# Reading a Binder Interface, Mutation by Mutation

The target is a putative dioxygenase of the extradiol dioxygenase family, from Cyanophyceae.

Target sequence: MYNVAIAKPVIDNNQNHAVESNSKTAKQIFHLSLSALNIEDTRNFYELNFACNVRRITKSGKGIHIDFFGHQLTFVEVTPEKHQQVCEQNEHGSPLVHFGAALPYYLWFNLKERLERNNVSFCIKPHLKFEGEQHEHYVMFVKDPSGNAIELKSFTHTNDWL

Starting binder, the first reference: MEEDKRISPEEVEHNMKLLREALDEYAEKNGLNLDKLSGQEFVQVVLHVMDQLEKEGKVDSHGWFYR

Computed backbone of the complex, before any changes:
């Protein structure tokens, strides 16, 4: 399993992106739509903290489509009354509703340090889960400005892609 | 049958030090402040430097846990 196509560095202020592993526009895109309380706060959070590019903002300004680690998220701005989020946790402290990415360890670790420096709100602090077992992985959960939960994990076994 | 392979804690620490040093060197050479990069730029720089260390033979693919 691989999570990120390795590309040449893009130190071009006008383009941040040089992914080469695709064939033309061949994307196998997972798509998720979520609600948000404020589109600009959401945009700023994702662009600051993750591999994220804004692809489109709707004419109303109430919808935003972003790339998130090569997959697509849509956020739709809603009123607090309609926002379904509550970062409710199960009995083990994990958010019931979440999304995220599995990353190579050294990327996961460097992102963890960056998130800590940015004072991002952790629902679940970085730690190792299932130590010694087949699905052993590092994990952390953060909240975006609307309270949506984001899981970032890194598996420790190269032959176990689950 | 293939087996899972994990690097030792000592090798992880060594590779982390190599990556940290290489990131700093890359940033200095290219006039970057890593703390001021966007998230996308930061991720791309980390991945690039990891790839360069591997290509230069300073870290093999087993040293990254996960390919």
């Amino acid at each position: 399993m691989y999570n990120v196509a390795i590309a040449k560095p893009v130190i071009d202020n006008n383009q941040n992106h040089a992914v080469e592993s695709n064939s033309k526009t061949a994307k196998q895109i997972f798509h998720l739509s979520l609600s948000a309380l404020n589109i600009e706060d959401t945009r700023n959070f994702y662009e600051l903290n993750f591999a994220c590019n804004v692809r489109r903002i709707t004419k109303s300004g109430k919808g935003i489509h972003i790339d998130f680690f090569g997959h697509q998220l849509t956020f739709v701005e809603v009123t607090p009354e309609k926002h379904q989020q509550v970062c409710e946790q199960n009995e083990h402290g994990s958010p019931l509703v979440h999304f995220g990415a599995a990353l190579p360890y050294y990327l996961w670790f460097n992102l963890k340090e960056r998130l800590e420096r940015n004072n991002v709100s952790f629902c679940i602090k970085p730690h190792l889960k299932f130590e010694g077992e087949q699905h052993e992985h590092y994990v952390m959960f953060v909240k975006d400005p609307s309270g949506n939960a984001i899981e970032l994990k890194s598996f420790t076994h190269t032959n176990d892609w689950l | 049958m293939e087996e899972d392979k994990r690097i030792s804690p000592e090798e992880v620490e060594h590779n982390m030090k190599l990556l940290r040093e290489a990131l700093d060197e890359y940033a200095e050479k290219n006039g970057l402040n890593l703390d001021k990069l966007s998230g996308q730029e930061f991720v791309q720089v980390v991945l690039h430097v990891m790839d360069q260390l591997e290509k230069e033979g300073k870290v093999d693919s087993h040293g990254w846990f996960y390919r």

All structures and binding outcomes here are computed by a model that judges the interface, not measured in a laboratory.

## The N-terminal loop and the face of helix 2

With respect to the target, is the D4Y + E41L candidate predicted to be an improvement on the reference?

Result: No, a step backward is predicted, and the reference stays as it was. In the reference, D4 sits in the binder's N-terminal loop against target H157 and N159, and its side chain hydrogen-bonds to the backbone of N159. E41, on helix 2, has no lasting contact. The model finds no dependable placement for the variant, so its new contacts can't be read. Tyrosine is far bulkier than aspartate and may not fit this polar spot, though E41L could share the blame.

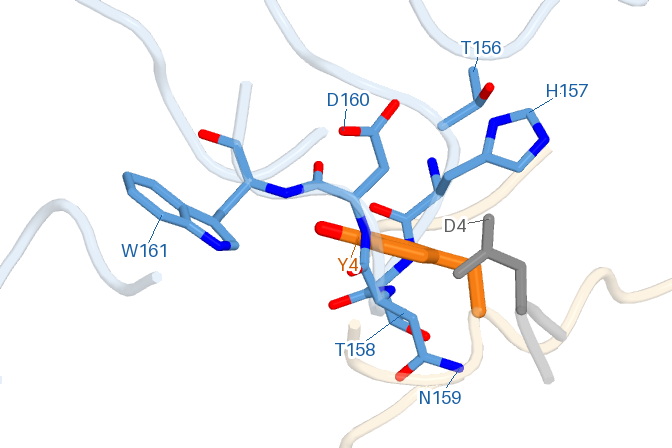
D4Y in close-up, with the old side chain gray, the new one orange and the target's residues blue, including H157, T158 and N159; the variant is laid onto the earlier design's pose. Only one of the repeated predictions is pictured each time, with dashes for its possible hydrogen bonds; the description keeps to bonds found in a majority of the models.

Rate L18A + V46I: is it predicted to help, hurt, or be neutral?

Result: It helps, by a large predicted margin, and both mutations carry forward into a new reference. Position 18, on helix 1, touches nothing lasting before or after. On helix 2, V46 rests on target L107, while I46 reaches Y106, L107 and N110. The binder also resettles: E3 gains a backbone hydrogen bond to T158 and L47 meets Y106, while N15 and G63 lose their contacts with Y106. Isoleucine's extra carbon probably covers more of this greasy patch, but L18A was never tested apart from it.

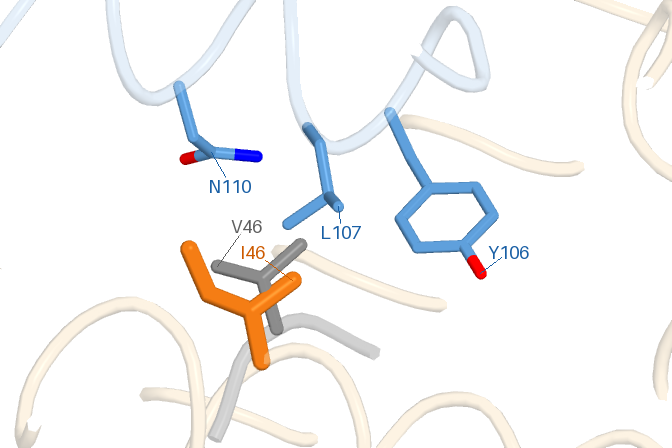
V46I in close-up, beside target Y106, L107 and N110.

Might the Q40N + V43F candidate be expected to bind the target more poorly?

Result: Yes, much poorer binding is expected, so the reference is kept. Both positions are on helix 2. Q40 pairs backbone to backbone with target F50, lies against A51 and N53, and uses its side chain to hydrogen-bond to the backbone of C52. V43 fills a space beside A51 and L107. The variant has no trustworthy pose to compare. Phenylalanine is much larger than valine and may be too big here, but this pair alone can't separate the two mutations.

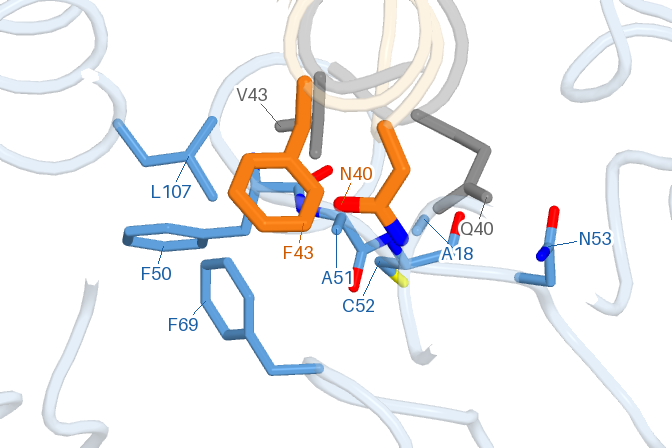
Q40N and V43F in close-up, near target F50, A51, C52 and L107, with the variant laid onto the earlier design's pose.

Is it true, as my colleague thinks, that the R6M + L47W candidate is predicted to bind the target more poorly than the reference?

Result: Yes, your colleague is right about the prediction, and the reference stands. R6, in the N-terminal loop, forms a salt bridge with target E136 and lies against T156 and H157; M6 keeps only H157. On helix 2, L47 rests on Y106, but W47 merely grazes Y106 and L107. Some contacts appear elsewhere, including a hydrogen bond from D4 to H157. A likely cost is that methionine has no charge to answer E136, although the tryptophan may also contribute.

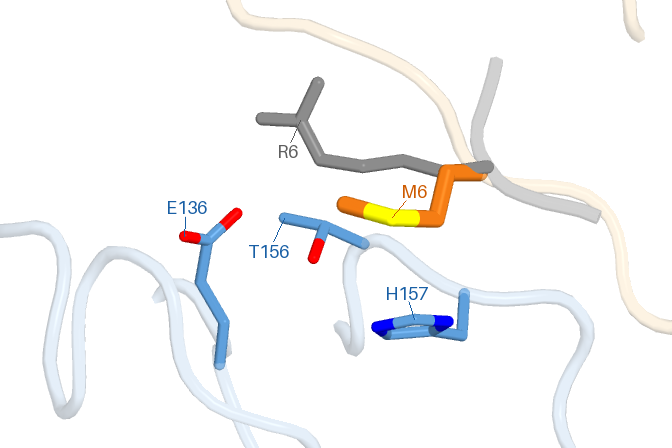
R6M in close-up, near target E136, T156 and H157.

## Helix 2 from end to end, with helix 1 and the C-terminus

I'd be much obliged if you could tell me whether G39E + R67K is predicted to improve the affinity of this binder for the target.

Result: No, predicted affinity drops sharply, and neither mutation is kept. G39 opens helix 2, where its backbone pairs with the backbones of target E47 and L48. R67, at the C-terminus, only brushes P104 and D160. Again the variant can't be placed with any certainty. Glycine has no side chain, so glutamate may crowd a tight approach. R67K keeps the positive charge, but its share isn't isolated.

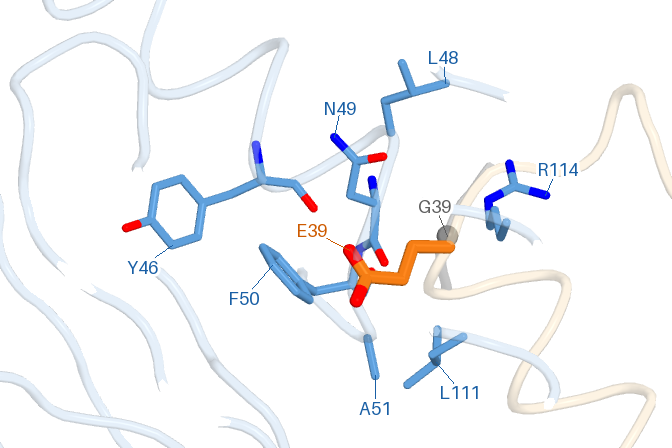
G39E in close-up, near target L48, N49, F50 and A51, with the variant laid onto the earlier design's pose.

With respect to the target, is the V12K + Q44L candidate predicted to be an improvement on the reference?

Result: No, it is predicted to be a large step backward, and the reference is unchanged. V12, on helix 1, rests against target Y105; K12 has no lasting contact. Q44, on helix 2, lightly touches H17 and V19, and L44 loses even that. The N-terminal loop suffers too, as E3 and K5 give up their backbone hydrogen bonds with T158 and D4 leaves N159. A charged lysine is probably a poor stand-in for greasy valine beside an aromatic ring, with Q44L's part left open.

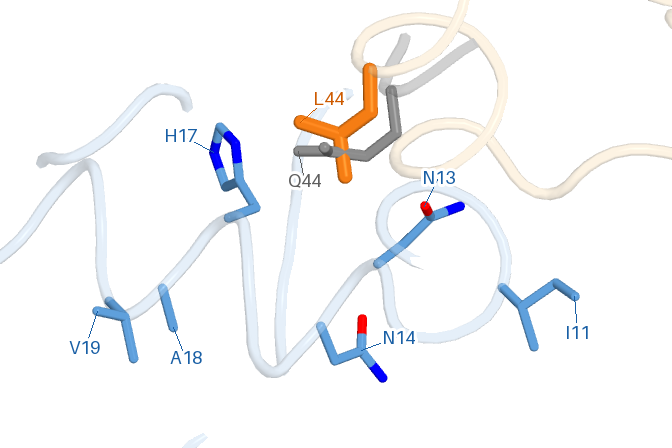
Q44L in close-up, near target H17, A18 and V19.

Rate M50R + R67M: is it predicted to help, hurt, or be neutral?

Result: Neutral, by the prediction, so the reference stays in place. M50, toward the end of helix 2, lies against target Y106. R50 does the same and adds a hydrogen bond to that residue. M67 swaps a glancing touch on P104 and D160 for one on F155, and D4 loses its packing on N159. Arginine's long side chain can probably still cover the tyrosine, which would fit an even result.

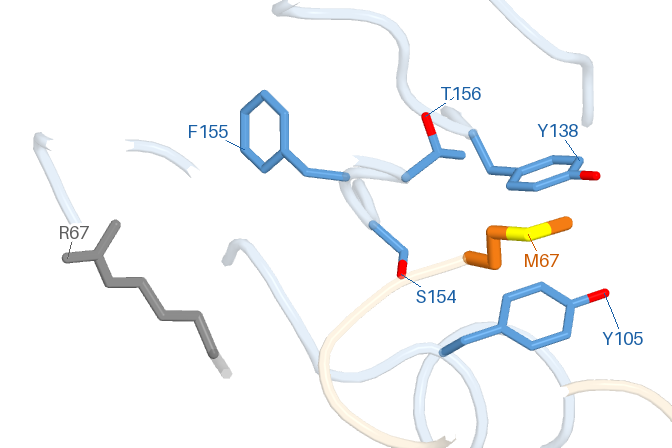
R67M in close-up, near target Y105, F155 and T156, with the old binder laid onto the new pose.

Might the E41K + I46K candidate be expected to bind the target more poorly?

Result: Yes, far poorer binding is expected, and I46 remains in the reference. E41 rests on target I6, a contact that K41 lacks. I46 covers Y106, L107 and N110; K46 instead lies against A51 and hydrogen-bonds to the backbone of C52. The whole binder docks differently, so these are not simple local swaps. Lysine's charge is probably ill suited to the greasy patch that isoleucine covers, though E41K changed at the same time.

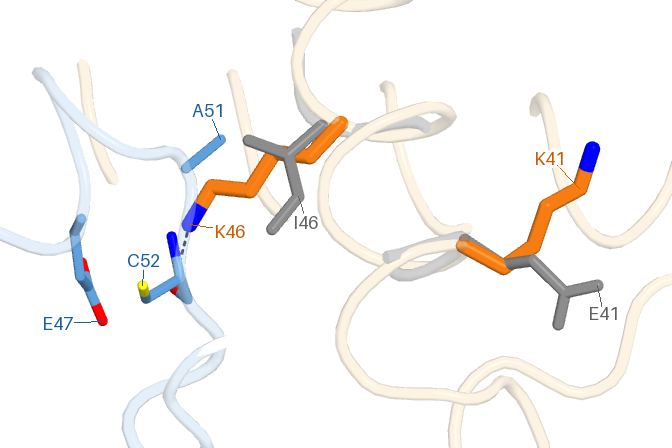
I46K and E41K in close-up, near target E47, A51 and C52, with the old binder laid onto the new pose.

## The loops, the start of helix 2 and the back of helix 1

Is it true, as my colleague thinks, that the K5Q + L32I candidate is predicted to bind the target more poorly than the reference?

Result: Yes, your colleague's view matches the prediction, and the reference holds. K5, in the N-terminal loop, makes backbone hydrogen bonds with target T158, and Q5 makes none. L32, in the loop between the helices, has no lasting contact in either version. The binder moves as well. Since K5 was holding on through its backbone, the contacts don't explain why a new side chain should break that hold.

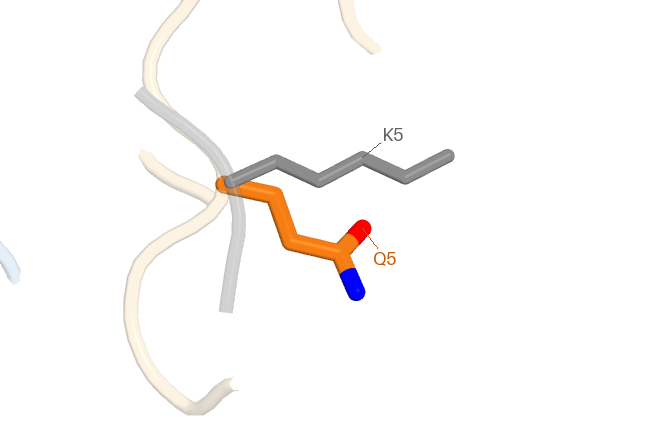
K5Q in close-up, with no target residue close enough to be drawn and the old binder laid onto the new pose.

I'd be much obliged if you could tell me whether G39D + F65H is predicted to improve the affinity of this binder for the target.

Result: No, predicted affinity falls steeply, and G39 and F65 both stay. G39's backbone pairing with target E47 and L48 is at stake once more, while F65, in the C-terminal loop, only skims S154, F155 and H157. The model offers no reliable pose for the variant. Aspartate is shorter than glutamate but still adds bulk where glycine has none, which may be enough to disturb the fit. F65H can't be cleared.

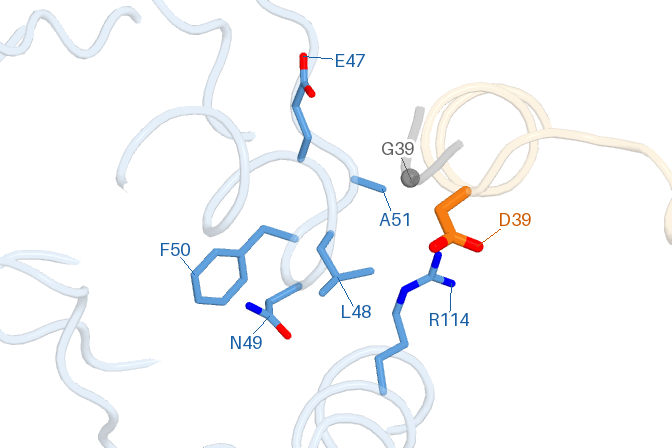
G39D in close-up, near target E47, L48, F50 and A51.

With respect to the target, is the L23Q + Q40N candidate predicted to be an improvement on the reference?

Result: Yes, a plain improvement is predicted, and both mutations join L18A and V46I in the new reference. L23, on helix 1, barely meets target N110; Q23 hydrogen-bonds to it, a natural match of polar with polar. N40 keeps the backbone pairing with F50 but gives up the side chain's contacts with A51, C52 and N53. Elsewhere, D4 gains a hydrogen bond to H157 and V12 gains F109, while E3 loses T158. Q40N is clearly tolerable here, which shifts suspicion for the earlier Q40N + V43F result toward V43F.

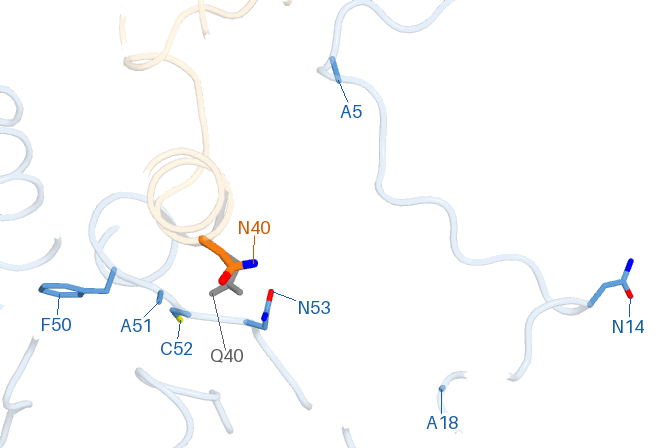
Q40N in close-up, near target F50, A51, C52 and N53.

Rate L34I + M50F: is it predicted to help, hurt, or be neutral?

Result: Neutral is the prediction, and the reference does not change. L34, in the loop before helix 2, has a backbone hydrogen bond to target R114; I34 only skims R114 and R117. F50 stays against Y106 just as M50 did, and F42 picks up L111. Phenylalanine is greasy and large enough to keep covering the tyrosine, which probably helps hold the result level.

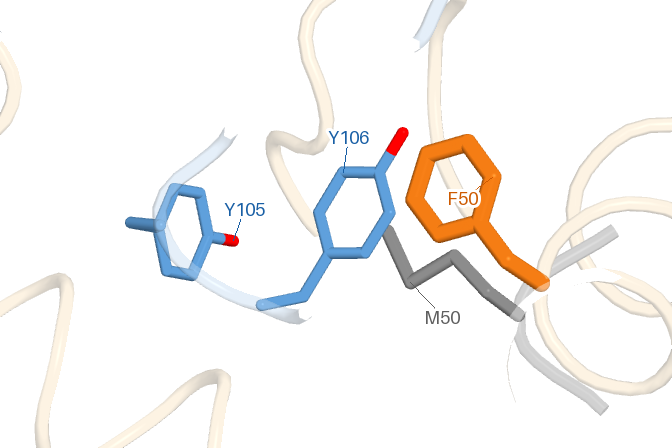
M50F in close-up, near target Y105 and Y106.

Might the G39S + M50I candidate be expected to bind the target more poorly?

Result: Yes, much poorer binding is expected, and the reference survives. G39's backbone pairing with target E47 and L48 disappears, leaving S39 with slight touches on F50, A51 and F69. I50 still rests on Y106. Nearby, L37 loses its backbone hydrogen bond to R114, and F42 no longer packs there. Because position 50 keeps its contact, G39S is the likelier cause: even serine's small side chain may be too much.

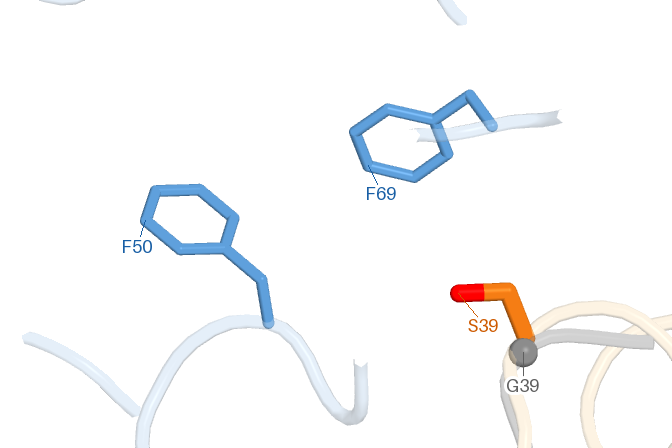
G39S in close-up, near target F50 and F69, with the old binder laid onto the new pose.

## The inward faces of both helices

Is it true, as my colleague thinks, that the V12A + V43E candidate is predicted to bind the target more poorly than the reference?

Result: Yes, your colleague is right, and the predicted loss is large; the reference keeps both valines. V12 covers target Y105 and F109, but A12 reaches only Y105. V43 sits against A51, whereas E43 turns to Y106, packing on it and hydrogen-bonding to it. Meanwhile D4 loses its contacts with H157 and the backbone of T158. Glutamate's charge probably suits this greasy surface badly despite the new hydrogen bond, and the smaller alanine may add to the loss.

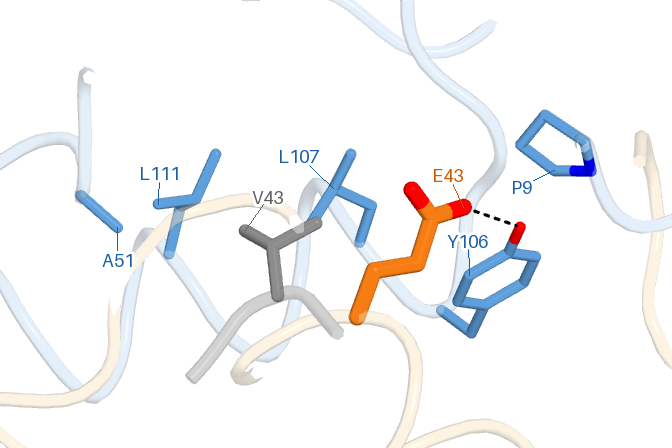
V43E in close-up, near target A51, Y106, L107 and L111.

I'd be much obliged if you could tell me whether M16D + I46Q is predicted to improve the affinity of this binder for the target.

Result: No, predicted affinity drops heavily, and the reference is retained. M16, on helix 1, covers target Y105, Y106 and F109, and I46, on helix 2, covers Y106, L107 and N110. The variant yields no pose worth reading. Both mutations put polar groups where greasy side chains had been, a plausible reason for the loss, but the pair doesn't show which matters more.

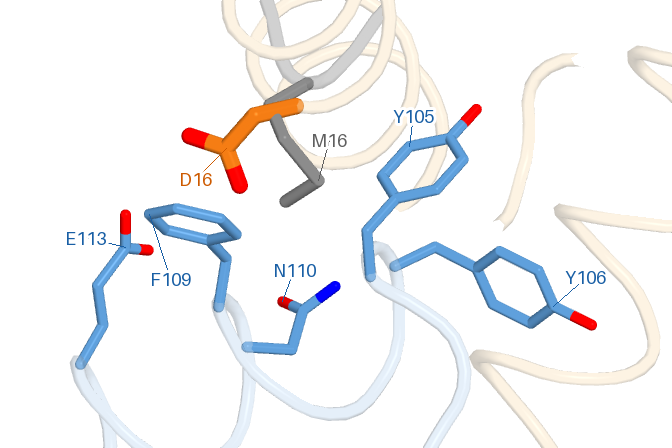
M16D in close-up, near target Y105, Y106 and F109, with the variant laid onto the earlier design's pose.

With respect to the target, is the N40K + S61A candidate predicted to be an improvement on the reference?

Result: No, the two are predicted to be roughly equal, and the reference keeps N40 and S61. K40 holds the same backbone pairing with target F50. S61, in the C-terminal loop, had only light touches on Y105, Y106 and W161, and A61 has none that last. H62 and W64 gain T158, while V12 and N15 lose Y105 and M16 loses Y106. The contact at position 40 runs through the backbone, which may be why such a different side chain is tolerated.

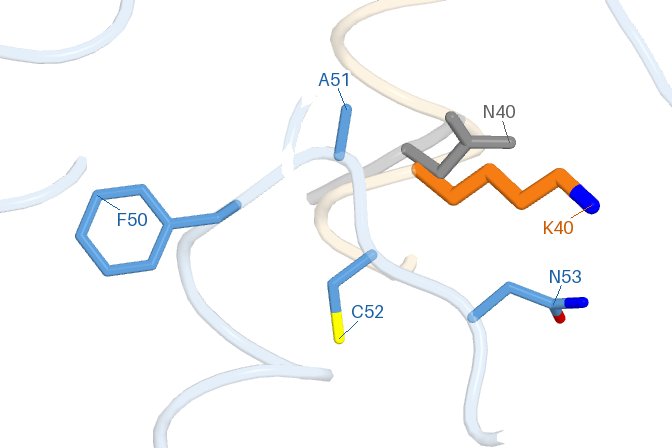
N40K in close-up, near target F50, A51, C52 and N53.

## The N-terminal loop again

Rate D4N + K5R: is it predicted to help, hurt, or be neutral?

Result: It helps, with a plain predicted gain, and both mutations enter the reference. N4 keeps a hydrogen bond to target Q134, another to the backbone of N159, and its packing on H157 and N159, but drops D4's hydrogen bonds to H157 and T158. R5 keeps the backbone hydrogen bonds with T158 and now packs on it too. E3, H62 and W64 also gain T158, while I7, V12 and N15 lose Y105. Arginine's larger side chain may explain the added packing; the benefit of D4N is harder to read from the contacts.

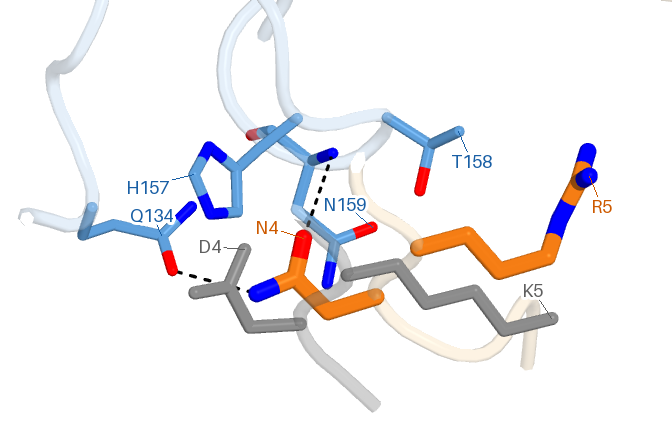
D4N and K5R in close-up, near target Q134, H157, T158 and N159.

## The final design

The last reference is the best design overall, and it is predicted to bind far better than the starting one. It carries D4N, K5R, L18A, L23Q, Q40N and V46I.

Final binder sequence: MEENRRISPEEVEHNMKALREAQDEYAEKNGLNLDKLSGNEFVQVILHVMDQLEKEGKVDSHGWFYR

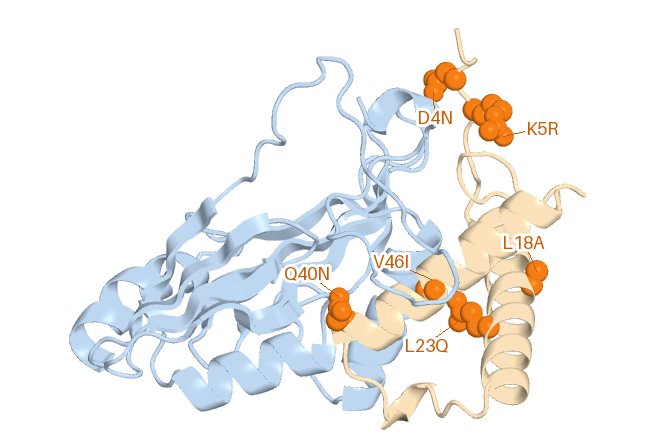
The whole final complex, with the target pale blue, the binder pale orange, and the side chains that differ from the start shown as orange spheres.

## What this target wants from a binder

The predictions favor a greasy core facing target Y105, Y106, L107 and F109. Isoleucine at binder position 46 suits it best among the residues tried, while lysine and glutamine there both appear in heavily losing pairs. Valine at 43 and 12 and methionine at 16 look worth keeping: every replacement tried came with a large predicted loss, though always alongside another mutation. Position 50 is more forgiving, since methionine, arginine and phenylalanine all cover Y106 with similar predicted results.

At the start of helix 2, the predictions favor glycine at 39, whose backbone pairs with target E47 and L48. Glutamate, aspartate and serine all coincide with large losses, so any side chain there is a risk, even though none was tested alone. Position 40 accepts glutamine, asparagine or lysine, provided the backbone pairing with F50 remains. On helix 1, a polar glutamine at 23 can reach N110.

The N-terminal loop favors small polar or basic residues: asparagine at 4, near Q134, H157 and N159; arginine at 5, with its backbone bonded to T158; and arginine at 6, facing the negative charge of E136. Bulky tyrosine at 4, glutamine at 5 and uncharged methionine at 6 all appear in losing pairs.

Above all, the predictions advise against placing charge in the greasy core or bulk at the glycine. Where two mutations were made together, treat the lesson as a lead to test one change at a time.